The starting design is a nanobody that sits against surface loops of its target, 2-iminobutanoate/2-iminopropanoate deaminase, using CDR2, CDR3 and part of its framework. Every structure and binding effect described here is predicted by computation rather than measured.

Target: MQPLIHARDIQGTPHPGHYSHYALSSGLMFISGLLPVTPAGEMRNTASFAEQTSQVLANLEACLQQEGLNKHHLVMVRVYLADVGLWAEFNRLYAQWLGEWKPARAIMPVPELHYGVLLEVEATAATGR

Starting nanobody: QVQLQESGGGLVQAGGSLRLSCAVSGSISSFIMLGWYRQAPGKQREFVASIFYDGGILYRDSVKGRFTISRDNAKNTVYLQMNSLKPEDTAVYYCNAGELSKSNKRKRKEYWGQGTQVTVSS

Modelled complex:
């Protein structure tokens, strides 16, 4: 019997927790909350907001690319910000990254994020499979 | 004013072991991250290992299984146990610490040690 759910990690990117980077089921890709961790395994929690955002969005794109998908497969993007004052800068960086595609989105300011990061992003994509 | 001082470097043959220590002049329990970086001659400084205030640990893939980062909060010391050393591990090793800026929620502070040389001969 084939599994109904396939849980996978980004090749070469470590994480410390009890979770997979993403899971595939029912034609959807569910991407766990992404942090600004580099492919070398470095947590960029002390970097600038722009650098943290760039790394998180690169990690999101890496998840998609590993499954043969791209940004146009994104259905929903949920963004957690450590400070509401980061909203405008995030919005600009996100729009530049996505271009004309506008998936569903929620941005939620939160009191604190794990490791003291400035943002975390989770997403859902459609695989067409 | 936070100061970090590495020790424990030296010359060792391939396959050998070294343990690096990083003495911190303040309480290490206040940092969100403590870590080790290294820089070989002519190369960019690279991440080796980090330990977070909640006990989470990350390693560079090339050292995973060979190196172990740990901390002793009572001694304000961070360690890097390096086993099965290879010539490509030769570098100056730097201790690193990060904390949240209390005056600006959008900023972080980083501190670096002076470095300790590790040389692995073939």
């Amino acid at each position: 019997m084939q599994p109904l759910i396939h849980a996978r990690d980004i090749q070469g990117t470590p994480h410390p927790g009890h979770y997979s980077h993403y899971a595939l089921s029912s034609g959807l890709m569910f991407i766990s909350g992404l942090l600004p961790v580099t492919p070398a395994g470095e947590m960029r929690n002390t970097a600038s907001f722009a650098e943290q955002t760039s790394q998180v969005l690169a990690n999101l794109e890496a998840c998609l690319q590993q499954e043969g998908l791209n940004k146009h497969h994104l259905v929903m993007v949920r963004v957690y910000l450590a400070d509401v004052g980061l909203w405008a800068e995030f919005n600009r960086l996100y729009a530049q990254w996505l271009g004309e595609w506008k998936p569903a989105r929620a941005i939620m300011p939160v009191p604190e994020l794990h490791y003291g990061v400035l943002l975390e992003v989770e997403a859902t994509a459609a695989t067409g499979r | 004013q936070v100061q970090l001082q590495e020790s424990g470097g030296g010359l060792v043959q391939a396959g050998g072991s070294l343990r690096l220590s990083c003495a911190v002049s303040g309480s290490i329990s206040s940092f969100i991250m403590l870590g080790w970086y290294r820089q070989a001659p002519g190369k960019q400084r690279e991440f080796v290992a980090s330990i977070f205030y909640d006990g989470g640990i990350l390693y560079r893939d090339s050292v995973k299984g060979r190196f172990t980062i740990s901390r002793d909060n009572a001694k304000n010391t961070v360690y890097l146990q390096m086993n099965s050393l290879k010539p490509e591990d030769t570098a100056v090793y730097y201790c690193n610490a990060g904390e949240l800026s209390k005056s600006n929620k959008r900023k972080r502070k980083e501190y670096w040690g002076q470095g300790t040389q590790v040389t692995v001969s073939s």

Residues are numbered sequentially along each chain, not by an antibody scheme. The binder's framework residues Tyr37 and Phe47 meet target Glu42. In CDR2, Phe52 rests against target Met43 and Tyr115. In CDR3, Arg108 and Glu110 lie against target Thr46, while Arg106 forms a salt bridge with target Asp83. All changes are made in the binder, and each mutant is built on and compared with the current lead, initially this design.

The first mutant changes Asp54 to Ile in CDR2, and predicted affinity decreases. Isoleucine still touches target His114 but cannot make the aspartate's hydrogen bond to it, which suggests that this histidine prefers a polar partner.

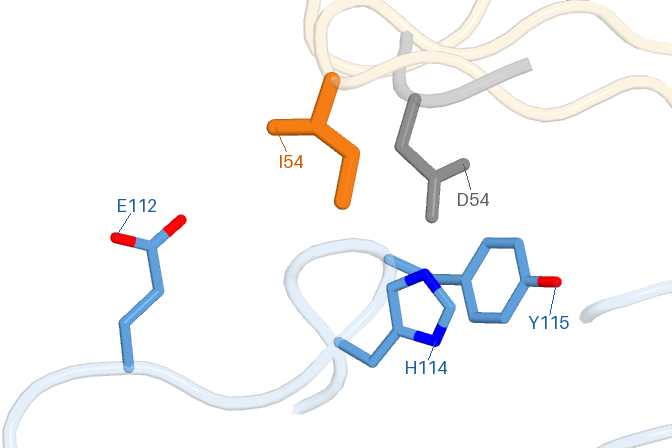
Asp54 to Ile near target Glu112, His114 and Tyr115, with the old side chain gray, the new one orange and target residues blue. The close-ups each come from a single predicted structure, whose polar contacts are dashed; the text counts only contacts that most of the models share.

Asp54 to Glu and Leu58 to Ile in CDR2, with Gly98 to Glu in CDR3, are strongly disfavored by the calculation. In the lead, these positions meet target His114, Pro16 and, faintly, Thr46, respectively. The mutant cannot be placed reliably on the target, so the cause remains open.

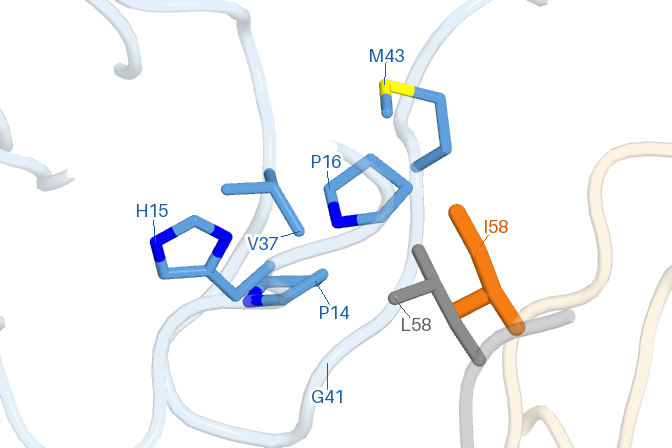
Leu58 to Ile, with target Pro14, Pro16, Gly41 and Met43.

Combining Tyr53 to Phe and Tyr59 to Glu in CDR2 with Glu110 to Ala in CDR3 leaves predicted affinity about the same. Position 53 loses its contact with target Tyr115, and position 59 remains peripheral. Ala110 touches target Thr46 without the former hydrogen bond. New packing by binder Arg108 on target Asn45 and Gly116 may offset these losses. The starting design remains the lead.

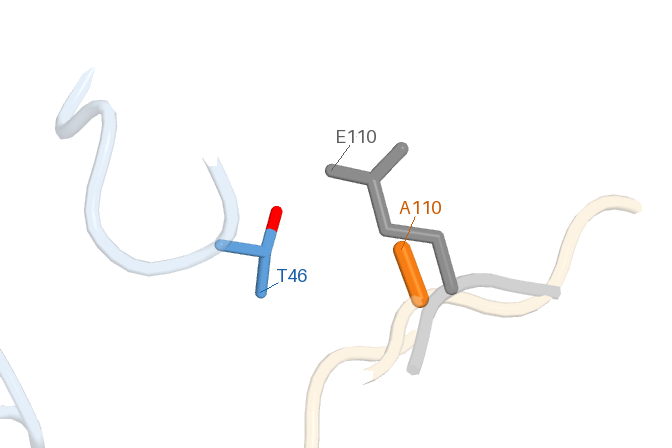
Glu110 to Ala beside target Thr46.

Glu99 to Trp, in CDR3, is expected to enhance affinity, and this mutant becomes the current lead. The glutamate has no stable target contact, and the tryptophan only grazes target Thr46. Elsewhere, binder Ile32, Leu100 and Lys105 gain packing on target Tyr115, Gly116 and Ala82, respectively, while Arg106 loses its packing on target Asp83. The benefit may therefore be indirect, arising from how the loop settles.

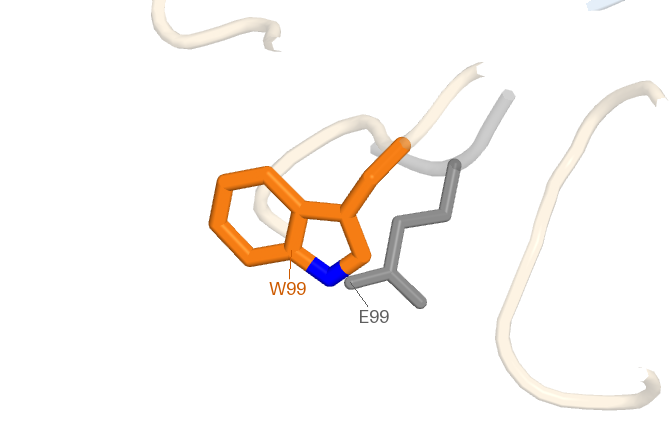
Glu99 to Trp, with no target residue near enough to show.

For Met33 to Gln in CDR1, the predicted effect is neutral, and the change is not kept. Either side chain merely brushes target Met43, Asn45 and Thr46.

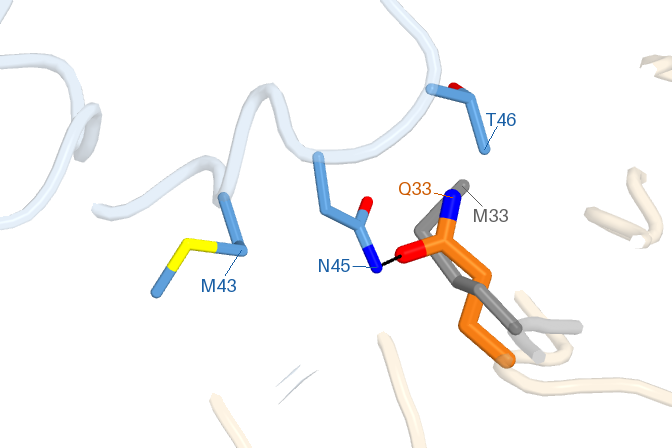
Met33 to Gln near target Met43, Asn45 and Thr46.

A mutant carrying Phe52 to Trp in CDR2, with Leu100 to Phe and Arg108 to Ser in CDR3, ranks far worse. No dependable binding geometry emerges. In the lead, Arg108 hydrogen-bonds to the backbone of target Asn45 and lies along Thr46 and Leu118. Serine is probably too short for this, though the larger rings at 52 and 100 could also crowd target Tyr115 and Gly116.

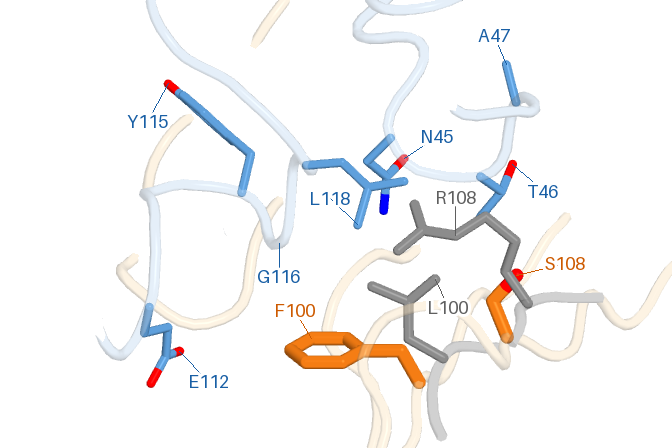
Arg108 to Ser and Leu100 to Phe, with target Asn45, Thr46, Gly116 and Leu118.

Ser30 to Arg, Gly56 to Ala and Glu110 to Asp, one in each CDR, make no clear difference to the ranking and are set aside. Position 30 has no lasting contact either way, while the methyl group of Ala56 reaches target Tyr115. Asp110 keeps the hydrogen bond to target Thr46 but lacks the salt bridge to target Arg44 that glutamate makes in the current lead.

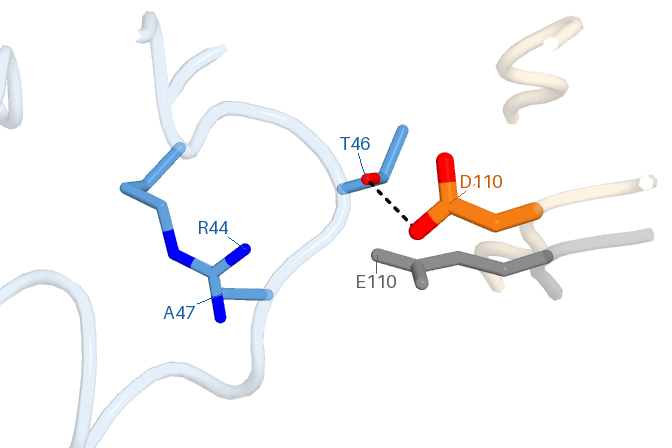
Glu110 to Asp near target Arg44, Thr46 and Ala47.

With Ile32 to Val in CDR1, Phe52 to Val in CDR2 and Lys105 to Arg in CDR3, predicted affinity decreases sharply. Val32 leaves target Tyr115 and bonds through its backbone to target Asn45. Val52 still touches target Met43 and Tyr115. Arg105 keeps a hydrogen bond to the backbone of target Pro111 but trades Ala82 for a salt bridge with Glu112. The new polar contacts may not repay the reduced nonpolar bulk around Tyr115, although no change is isolated.

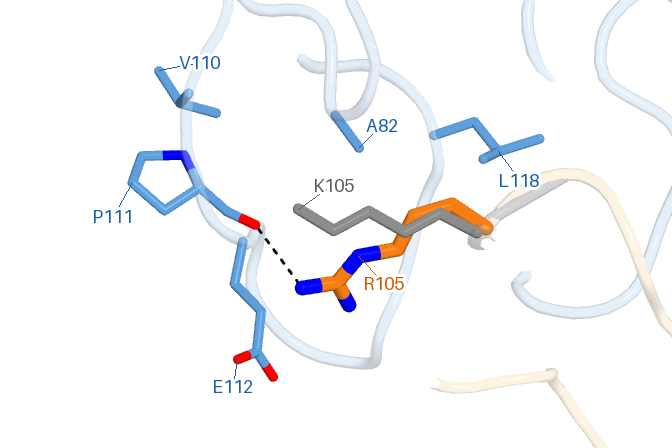
Lys105 to Arg, with target Ala82, Pro111 and Glu112.

The predicted effect of Phe52 to Asn, Lys105 to Val and Arg108 to Trp is strongly negative. The mutant's position on the target is uncertain. It removes the ring beside target Tyr115 along with the long, basic side chains that donate hydrogen bonds to the target backbone, and any of these losses could matter.

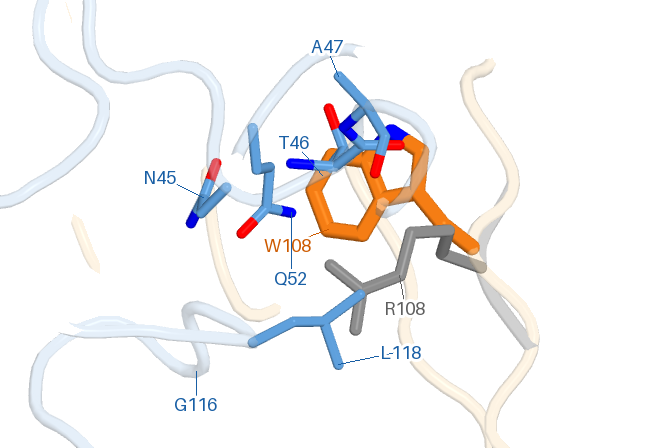
Arg108 to Trp, laid onto the lead's pose, near target Asn45, Thr46, Gly116 and Leu118.

Together, Met33 to Gln, Phe52 to Tyr and Gly56 to Ala are favored by the calculation and pass into the current lead. Gln33 and Tyr52 both hydrogen-bond to target Asn45, and the ring at 52 stays against target Tyr115. Ala56 skims target His114 and Tyr115. Binder Leu58 gains packing on Tyr115, while Glu110 loses its salt bridge to target Arg44. Since Gln33 alone is neutral, the tyrosine hydroxyl may be the useful addition, but it is never tested separately and the changes may cooperate.

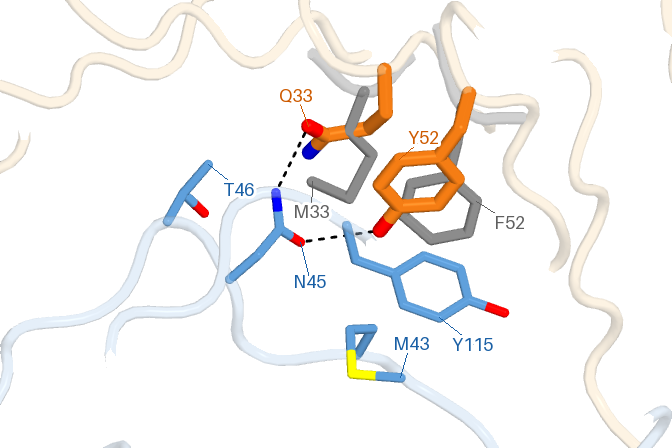
Phe52 to Tyr and Met33 to Gln, with target Met43, Asn45, Thr46 and Tyr115.

Arg108 to Tyr is expected to reduce affinity greatly. Tyrosine retains contact with target Thr46 but loses Leu118 and the hydrogen bonds to the backbone of Asn45 and Gly116. The hydrogen bonds from binder Tyr52 and Glu110 disappear too. This single change suggests that arginine, with its flexible stem and donor-rich tip, ties these target loops to the binder and steadies neighboring contacts.

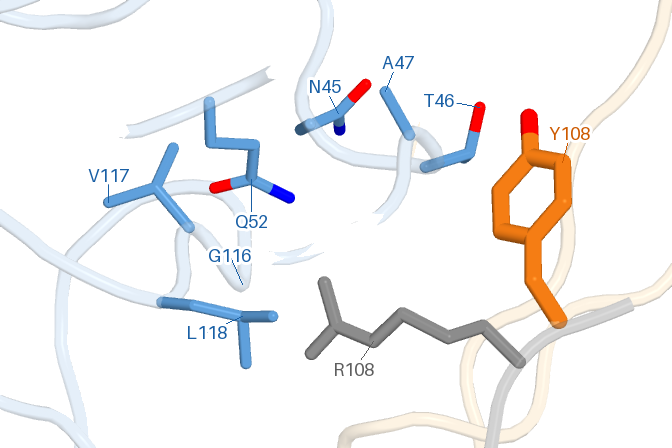
Arg108 to Tyr among target Asn45, Thr46, Gly116 and Leu118.

Within CDR2, the combination of Tyr53 to Asp, Asp54 to Glu and Leu58 to Ile ranks worse. Position 53 loses the hydrogen bond it makes to target Glu112 in the current lead, whereas Glu54 preserves the one to target His114. Ile58 touches target Gly41 instead of Met43 and Tyr115, and Tyr52 no longer bonds to target Asn45. Altered packing and an extra acid near Glu112 are both plausible costs.

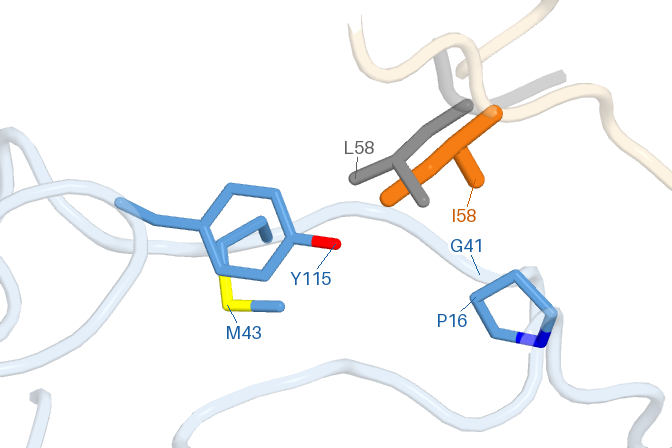
Leu58 to Ile, with target Pro16, Gly41, Met43 and Tyr115.

Ile32 to Lys, Asp54 to Thr and Arg108 to Pro have a large negative predicted effect. The binder shifts: Lys32 bonds to the backbone of target Pro111 instead of resting on Tyr115, and Thr54 moves from target His114 to Asn45 and Thr46. Proline, which cannot donate a hydrogen bond, keeps none of the arginine's contacts. That loss probably contributes, though the other changes may as well.

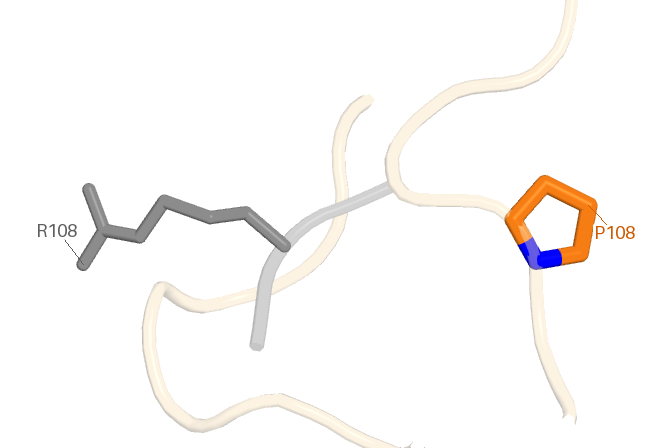
Arg108 to Pro, with the old binder laid onto the new pose and no target residue close enough to draw.

With Ser29 to His in CDR1, Tyr53 to Arg in CDR2 and Glu110 to Asp in CDR3, predicted affinity increases, and the mutant becomes the current lead. Neither His29 nor Arg53 holds a steady target contact, and the bond from position 53 to target Glu112 is lost. Asp110 engages target Thr46 as glutamate does. These contacts do not explain the gain.

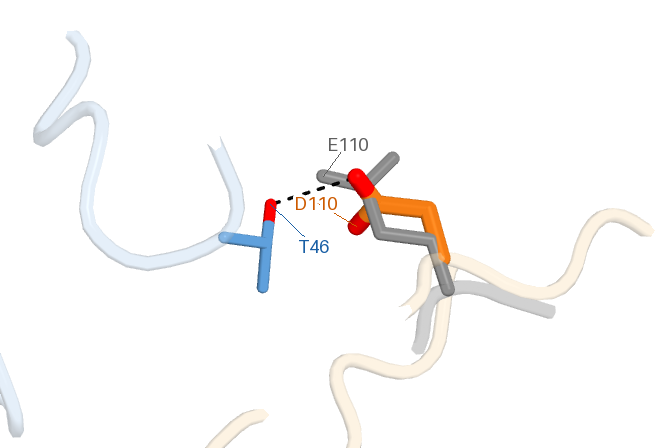
Glu110 to Asp beside target Thr46.

Gln33 to Glu is heavily disfavored by the calculation. The hydrogen bond to target Asn45 disappears and the binder moves, with framework Tyr37 losing target Glu42 and Phe47 losing target Gly41. Target Glu112 now pairs with binder Arg53 but also lies close to the like-charged Asp54. Because methionine is tolerated at 33 without that hydrogen bond, the new negative charge is the likelier problem.

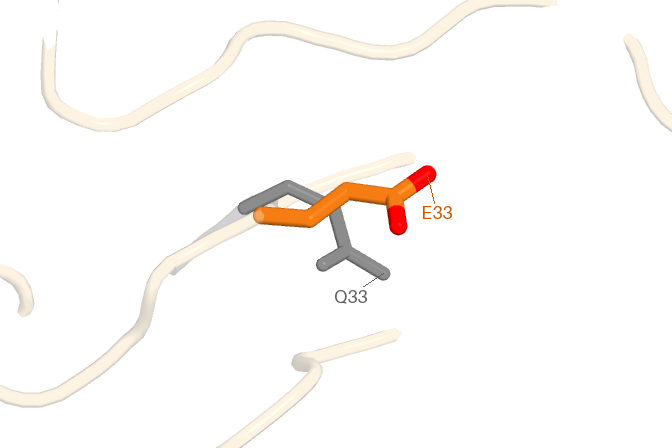
Gln33 to Glu, with the old binder laid onto the new pose and no target residue within drawing range.

A mutant with Ala56 to Met, Leu58 to Glu and Lys105 to Tyr ranks much worse. It yields no trustworthy complex. Glutamate would put charge where leucine rests against target Met43 and Tyr115, and tyrosine is unlikely to reproduce lysine's bonds to the backbone of target Ala82 and Pro111. Added bulk at 56 could also interfere.

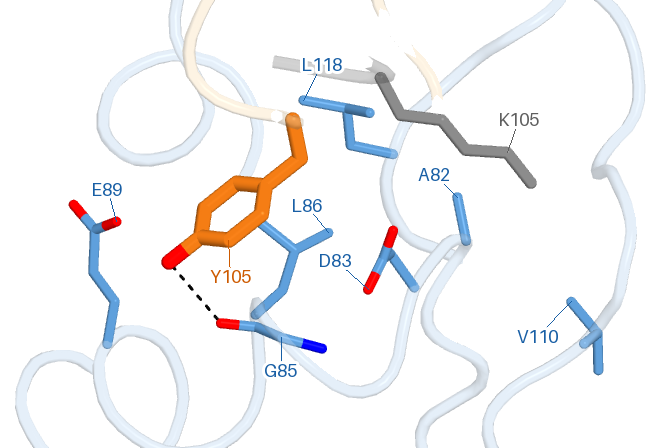
Lys105 to Tyr near target Ala82, Asp83, Leu86 and Glu89.

The best design overall carries Ser29 to His, Met33 to Gln, Phe52 to Tyr, Tyr53 to Arg, Gly56 to Ala, Glu99 to Trp and Glu110 to Asp. It ranks far better than the start, and its interface is predicted with confidence.

Final nanobody: QVQLQESGGGLVQAGGSLRLSCAVSGSIHSFIQLGWYRQAPGKQREFVASIYRDGAILYRDSVKGRFTISRDNAKNTVYLQMNSLKPEDTAVYYCNAGWLSKSNKRKRKDYWGQGTQVTVSS

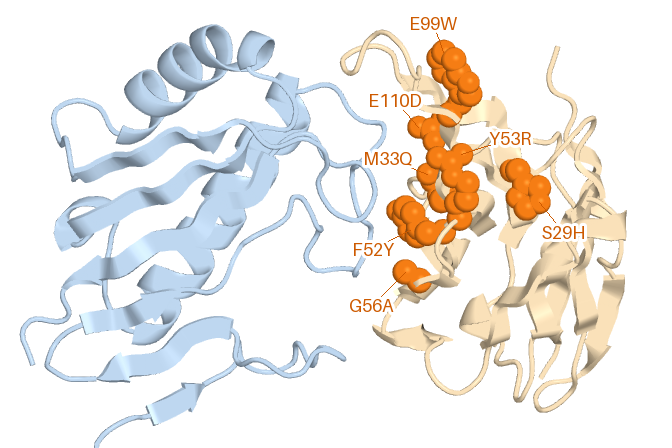
The whole final complex, with the target pale blue, the binder pale orange and side chains that differ from the start as orange spheres.

The predictions favor a binder that engages both the target loop around Asn45 and the one around Tyr115. The clearest preferences, supported by single changes, are arginine at 108 to reach the target backbone, a hydrogen-bonding side chain such as aspartate at 54 for target His114, and an uncharged residue at 33. Tryptophan is also preferred to glutamate at 99, apparently indirectly.

Combined changes give less certain support to tyrosine at 52, which joins Gln33 at target Asn45, to leucine at 58 against target Met43 and Tyr115, and to lysine at 105 for the backbone of target Ala82 and Pro111. Binder Tyr37 and Phe47 at target Glu42, and Arg106, now paired with target Glu89, also carry the interface but are never varied. Positions 53 and 110 appear more permissive. The calculations argue against replacing Arg108, placing an acid at 33 or making 54 nonpolar, and more tentatively against shrinking the side chains around target Tyr115 or adding charge there.